Shaping a nanobody against a NifX family protein

The starting design was a nanobody set against a helix and the adjoining C-terminal tail of its target, a predicted Fe-Mo cluster-binding protein of the NifX family from an unclassified Butyrivibrio.

Target: MKYQVALASYSGENIDLHFGRCVKFLIAEITDNANWEYVDEIDTGLACNGGCDHENIEAVAEKISHCKYALSARIGPGAARILLSKGIKALEIENEIDQAIEKLMIYDRARSDRAVVENT

Starting nanobody: QVQLVESGGGLVQPGGSLRLSCAASGFTISDSYMTWVRQAPGKGPEWIAVIFDGNFEIRTDSTKGRFTISRDNAKNTLYLQMTSLKPEDTALYYCAKIDVDGGLILILYRGPGTQVTVSS

Numbering runs sequentially along each chain, and residues belong to the nanobody unless assigned to the target. Framework Trp47, CDR2 Phe52 and Ile58, and CDR3 Val100 and Ile105 surrounded target Ile106 on the helix. Along the tail, Pro45, Trp47 and Ile107 covered target Val117, while CDR3 paired backbones with target Glu118. All structures and binding effects here were computed, not measured, and may be mistaken.

Each round altered the template, the best design so far. Round 1 tried Gly103Tyr/Leu104Arg/Leu108Thr. The Gly103 backbone had hydrogen-bonded to target Arg109, Leu104 had rested on target Arg109 and Glu118, and Leu108 had grazed target Thr120. Predicted affinity decreased sharply, and no reliable pose emerged. A ring may not have fitted where glycine sat, though no replacement was tested alone.

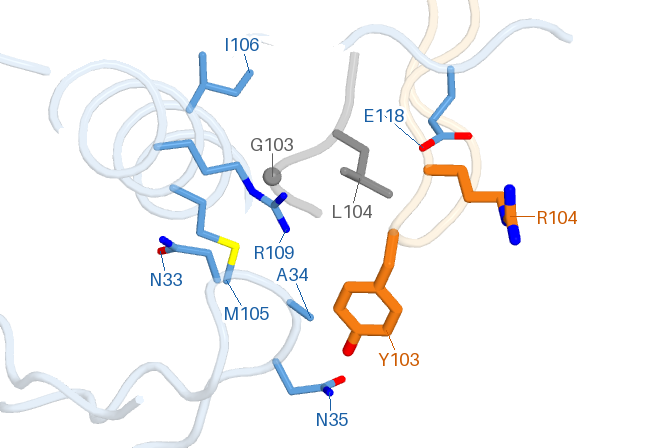
Gly103Tyr/Leu104Arg overlaid on the earlier pose near target Arg109 and Glu118, with old side chains gray, new ones orange and target residues blue. The close-ups each come from a single predicted structure, whose polar contacts are dashed; only those that persist from model to model count as bonds in the text.

Round 2 made Tyr33Glu/Asp101Thr, at residues that had only brushed target Lys103 and Glu102, respectively. The modelled interface deteriorated badly, leaving the placement uncertain. Such light contacts did not explain the loss.

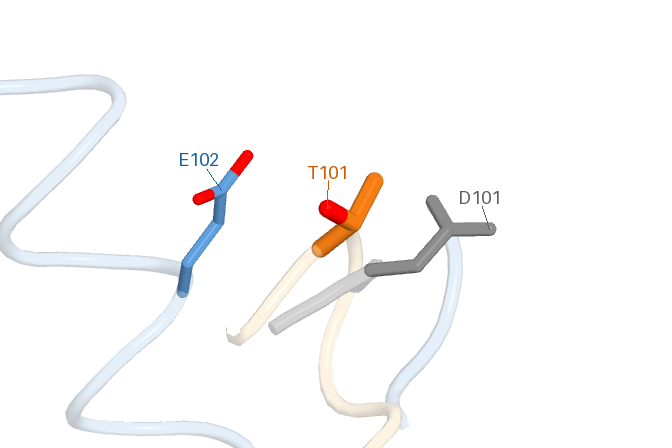
Asp101Thr beside target Glu102.

Round 3 introduced Asp99Arg/Ile105Leu/Leu106Ile in CDR3. Asp99 had lacked a steady partner, Ile105 had touched target Ile106 and paired with the target Glu118 backbone, and Leu106 had leaned on that glutamate. The modelled interface improved, and this became the template. Leu105 preserved the old contacts, binder Ile106 added target Thr120, Arg99 grazed that threonine, and Val37 reached target Val117. The altered branching perhaps seated the tail better, or removing a negative charge suited its glutamate.

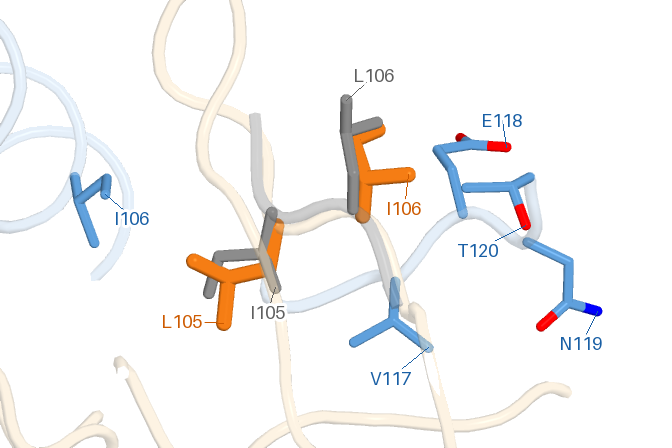
Ile105Leu/Leu106Ile against target Ile106, Glu118 and Thr120.

In round 4 came Asp101Ile/Gly103Tyr. Asp101 had skimmed target Glu102, and the Gly103 backbone had bonded to target Glu102 and Arg109. The pair was predicted to be very harmful. No dependable pose remained, again suggesting crowding by tyrosine beside the helix.

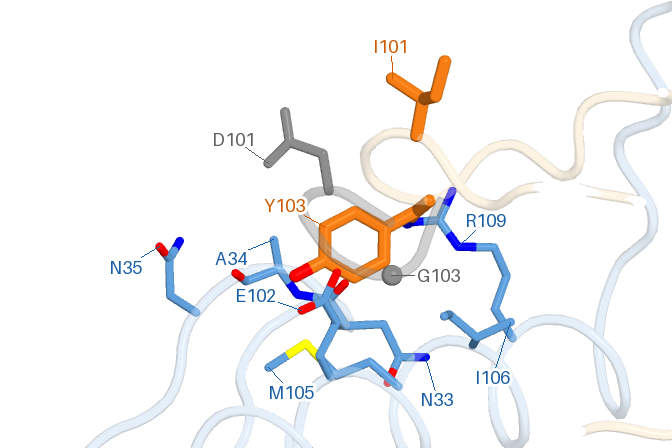
Asp101Ile/Gly103Tyr near target Glu102, Met105 and Arg109.

Round 5 tested Gly102Arg/Leu104Arg. The Gly102 backbone had bonded to target Glu102, and Leu104 had lain against target Arg109. Predicted affinity increased, and both were carried forward. Arg102 kept the bond and reached target Ala34, while Arg104 formed a salt bridge with target Glu118. These gains apparently outweighed any repulsion between Arg104 and target Arg109, so Leu104Arg alone probably did not explain round 1.

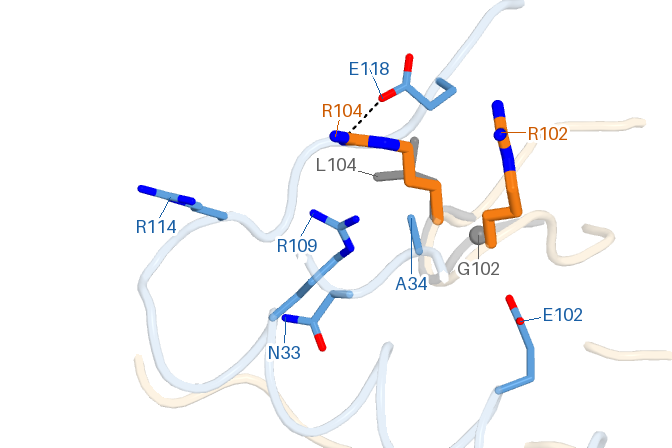
Gly102Arg/Leu104Arg among target Ala34, Glu102, Arg109 and Glu118.

Round 6 combined Ile58Gly/Arg104Gln. Ile58 had covered target Ile106 and Tyr107, and Arg104 had bridged to target Glu118. The modelled interface deteriorated severely, with no trustworthy pose. Glycine offers no side chain for packing and glutamine no charge, so either could have contributed.

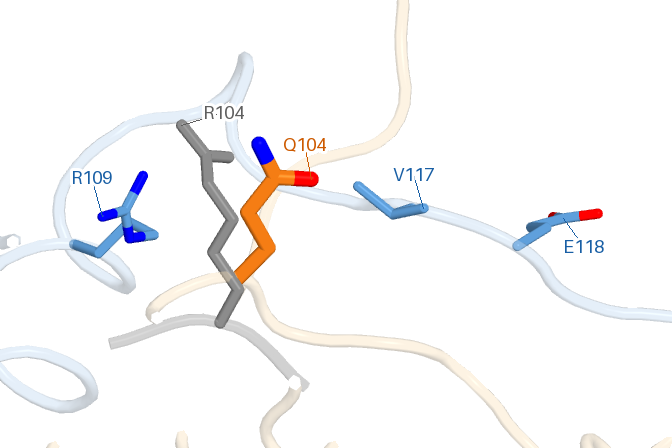
Arg104Gln near target Arg109 and Glu118.

Phe52Tyr/Leu105Asn followed in round 7. Both old residues had touched target Ile106, with Phe52 also against target Lys103 and Leu105 backbone-paired to target Glu118. Predicted affinity decreased greatly, and the nanobody could not be placed reliably. Polar groups are costly to bury without partners, which may have mattered around the target's isoleucine.

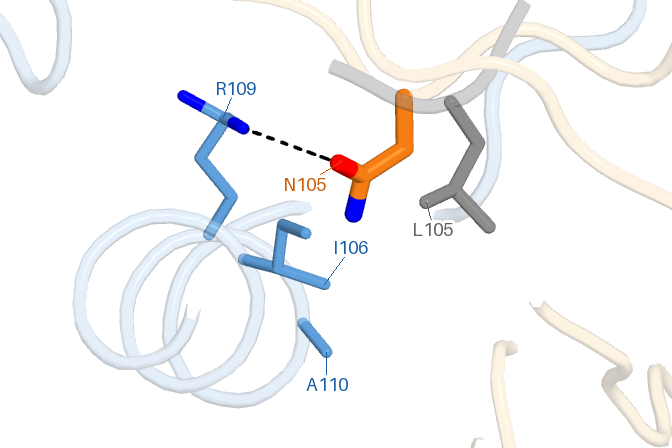
Leu105Asn facing target Ile106, Arg109 and Ala110.

Round 8 tried Tyr33His/Ile58Leu. Tyr33 had grazed target Lys103, and Ile58 had rested on target Ile106 and Tyr107. This was predicted to be harmful. His33 found no steady partner, and Leu58 traded target Tyr107 for target Lys103. Contacts along the tail shifted, and the Asp53 salt bridge to target Lys103 and the Arg102 bond to target Glu102 disappeared. Shape, as well as hydrophobicity, seemed to matter at position 58.

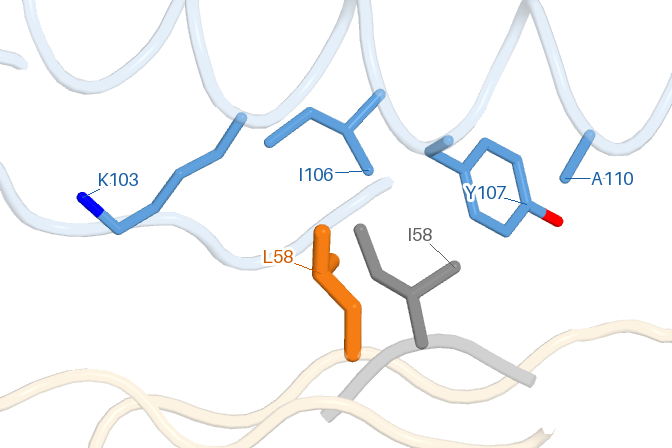
Ile58Leu against target Lys103, Ile106 and Tyr107.

Round 9 made Phe52Gln/Arg59Glu/Arg102Met. Phe52 had covered target Lys103 and Ile106, the Arg59 backbone had bonded to target Arg111, and Arg102 had engaged target Ala34 and Glu102. A large decrease in predicted affinity followed, without a settled pose. Lost nonpolar packing at position 52 was one plausible cause, the shift toward negative charge another.

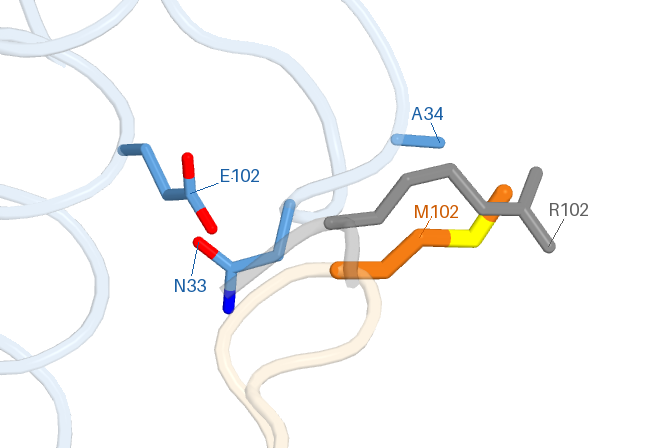
Arg102Met near target Asn33, Ala34 and Glu102.

Round 10 brought Val100Gly/Arg102Ile/Ile106Thr. Val100 had sat on target Glu102 and Ile106, Arg102 on target Ala34, and binder Ile106 on target Glu118. The set was predicted to be highly harmful. The pose became uncertain, perhaps because packing was thinned at both helix and tail.

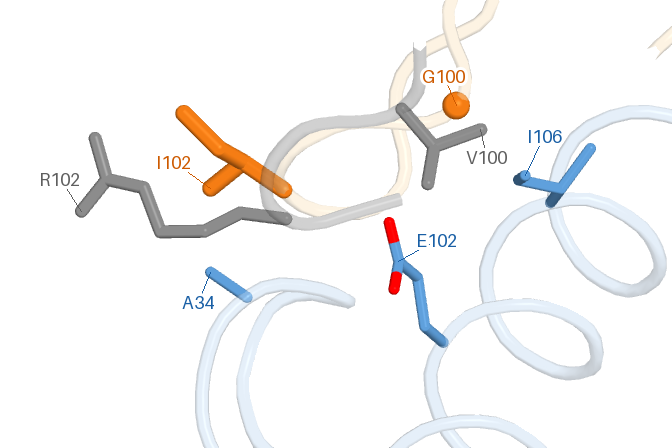
Val100Gly/Arg102Ile beside target Ala34, Glu102 and Ile106.

In round 11, Phe52Val/Val100Phe exchanged a large and a small side chain that had both contacted target Ile106. The modelled interface deteriorated drastically, and no convincing pose was found. Composition was unchanged, so the likely problem was a gap at one site or crowding at the other.

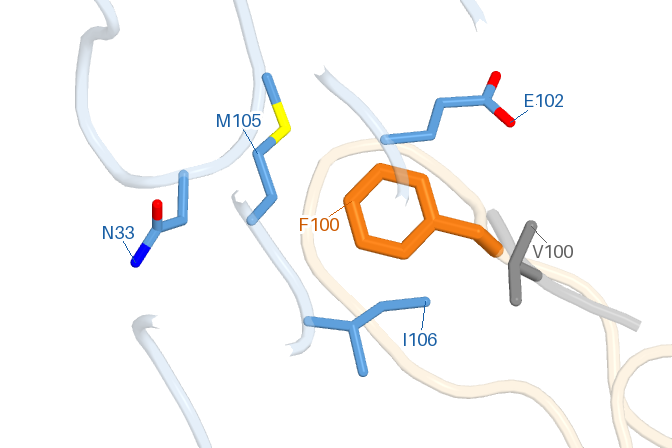
Val100Phe near target Glu102, Met105 and Ile106.

Round 12 tested Phe52Leu/Asp53Ser/Gly103Tyr. Phe52 and Asp53 had held target Lys103 by packing and a salt bridge, and Gly103 had bonded to target Glu102 and Arg109. Predicted affinity decreased steeply. As in the other Tyr103 variants, no reliable pose resulted, although the CDR2 replacements could also have contributed.

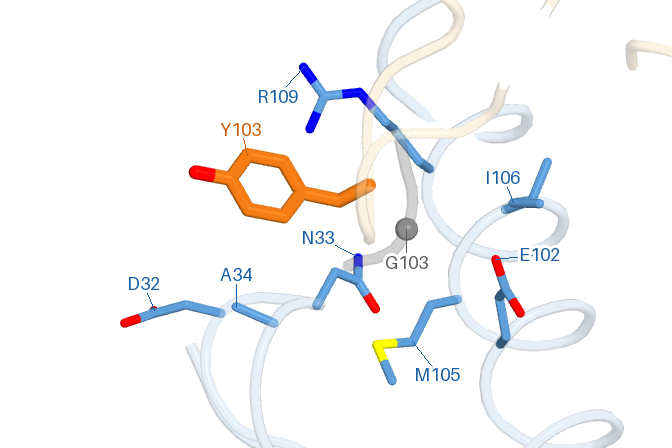
Gly103Tyr among target Asn33, Glu102, Met105 and Arg109.

Round 13 introduced Asp53Thr/Val100Arg/Asp101Asn. Asp53 had paired with target Lys103, Val100 had touched target Glu102 and Ile106, and Asp101 had brushed that glutamate. The modelled interface deteriorated greatly, leaving the arrangement unresolved. Despite the nearby acid, arginine may have been too long and polar for the valine site.

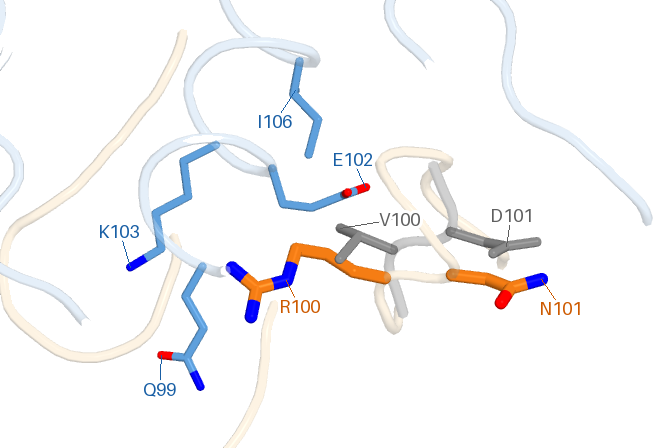
Val100Arg/Asp101Asn overlaid on the earlier pose near target Glu102, Lys103 and Ile106.

Round 14 combined Ile58Trp/Arg102His/Arg104Val. Ile58 had lain on target Ile106 and Tyr107, and the arginines had reached target Ala34 and Glu118. This was predicted to be severely harmful, and no firm placement emerged. Tryptophan possibly overfilled its site, while valine could not supply a salt bridge.

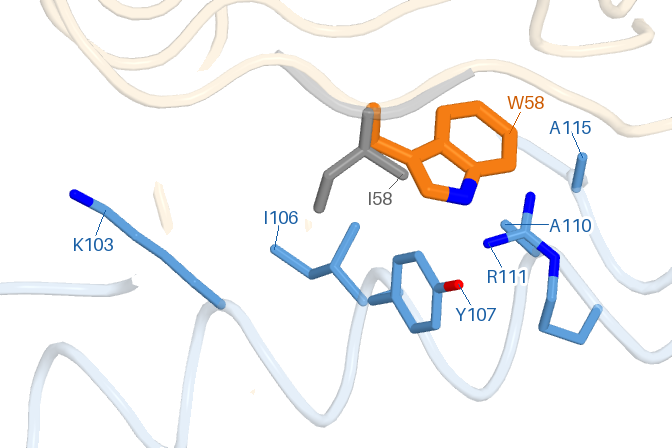
Ile58Trp overlaid on the earlier pose beside target Ile106, Tyr107 and Ala110.

Round 15 tried Phe52Met/Asp101Asn/Arg104Tyr. Phe52 had covered target Lys103 and Ile106, Asp101 had skimmed target Glu102, and Arg104 had bridged to target Glu118. The set was predicted to be roughly harmless, and the template stayed. Met52 and Asn101 kept the old contacts, and Tyr104 lay against target Arg109 and Glu118, though Gly103 lost its bond to target Glu102. Flexible methionine apparently stood in for the ring, and tyrosine may have shed attraction and repulsion together.

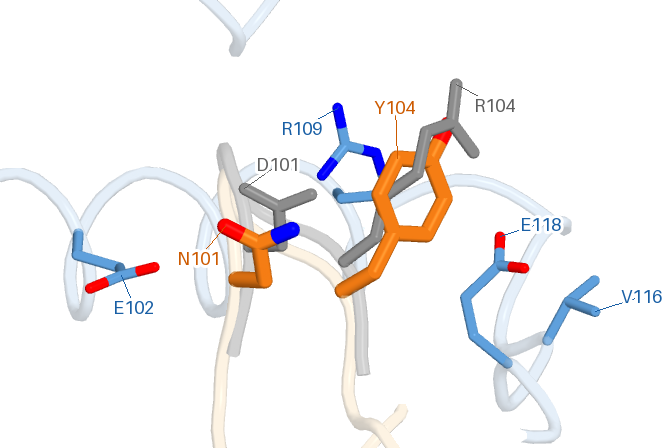
Asp101Asn/Arg104Tyr near target Glu102, Arg109 and Glu118.

Round 16 made Ile29Val/Gly54Asp, in CDR1 and CDR2, where neither residue had steadily touched the target. The modelled interface improved, giving a new template. Asp54 hydrogen-bonded to target Asn95 and took over the salt bridge to target Lys103 from Asp53. Since Val29 made no steady contact, the well-placed carboxylate was a plausible explanation, though it was not tested alone.

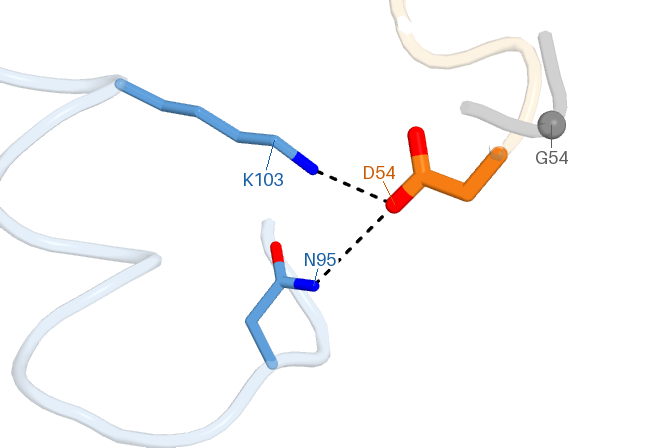
Gly54Asp beside target Asn95 and Lys103.

In round 17 came Arg102Gly/Gly103Asn/Arg104Gln, at residues that had engaged target Ala34, Arg109 and Glu118, respectively. Predicted affinity decreased sharply, with no dependable pose. Losing both arginines and adding bulk at position 103 could each have hurt.

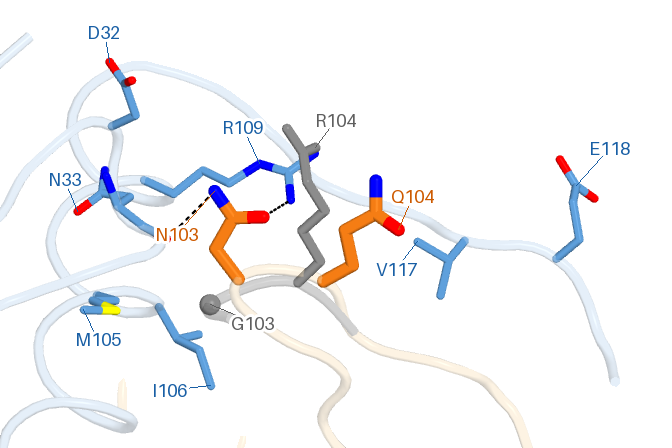
Gly103Asn/Arg104Gln near target Met105, Arg109 and Glu118.

Round 18 tested Arg102Lys/Gly103Gln. Arg102 had touched target Ala34, and the Gly103 backbone had bonded to target Arg109. The modelled interface deteriorated badly. Lys102 had no steady partner, and Gln103 rested on target Arg109 without the hydrogen bond, while Arg104 lost its packing there. The added side chain may have pushed the loop off the helix.

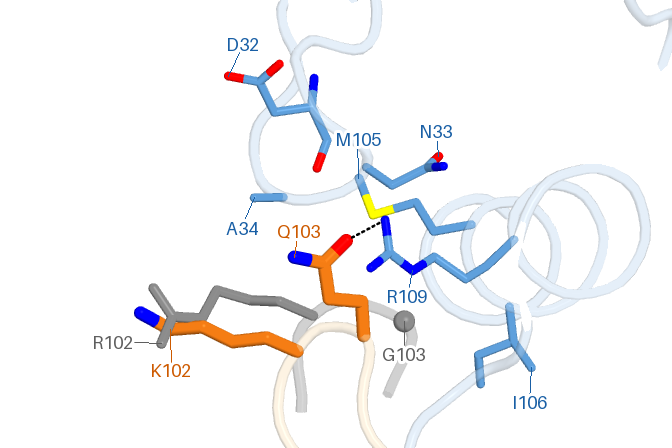
Arg102Lys/Gly103Gln near target Ala34, Met105 and Arg109.

The best design was the template from round 16, carrying Ile29Val/Gly54Asp/Asp99Arg/Gly102Arg/Leu104Arg/Ile105Leu/Leu106Ile. Its interface was modelled with confidence and was greatly improved over the start.

Final nanobody: QVQLVESGGGLVQPGGSLRLSCAASGFTVSDSYMTWVRQAPGKGPEWIAVIFDDNFEIRTDSTKGRFTISRDNAKNTLYLQMTSLKPEDTALYYCAKIRVDRGRLIILYRGPGTQVTVSS

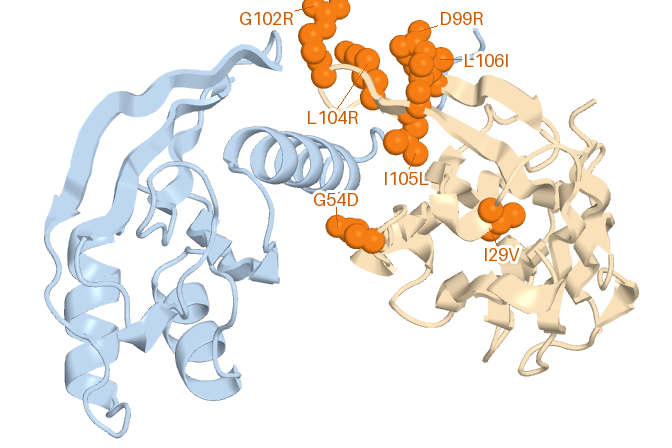
The final complex, with the target pale blue, the nanobody pale orange and side chains differing from the start as orange spheres.

Overall, the predictions favored a fitted nonpolar collar around target Ile106: Trp47, phenylalanine or possibly methionine at 52, isoleucine at 58, valine at 100, and leucine or isoleucine at 105. They retained Val37, Pro45, Trp47 and Ile107 over target Val117, with the backbones of positions 105 and 107 paired to the tail. At the rim, they favored aspartate at 54 for target Asn95 and Lys103, and arginines at 102 and 104 for target Ala34 and Glu118, although tyrosine seemed tolerable at 104.

They disfavored variants that put a side chain on Gly103, resized Ile58 or Val100, or brought polar groups into the collar. Because replacements always came in groups, these preferences remained inferences, but together they pointed to a snug hydrophobic center, a glycine against the helix and complementary charges at the edge.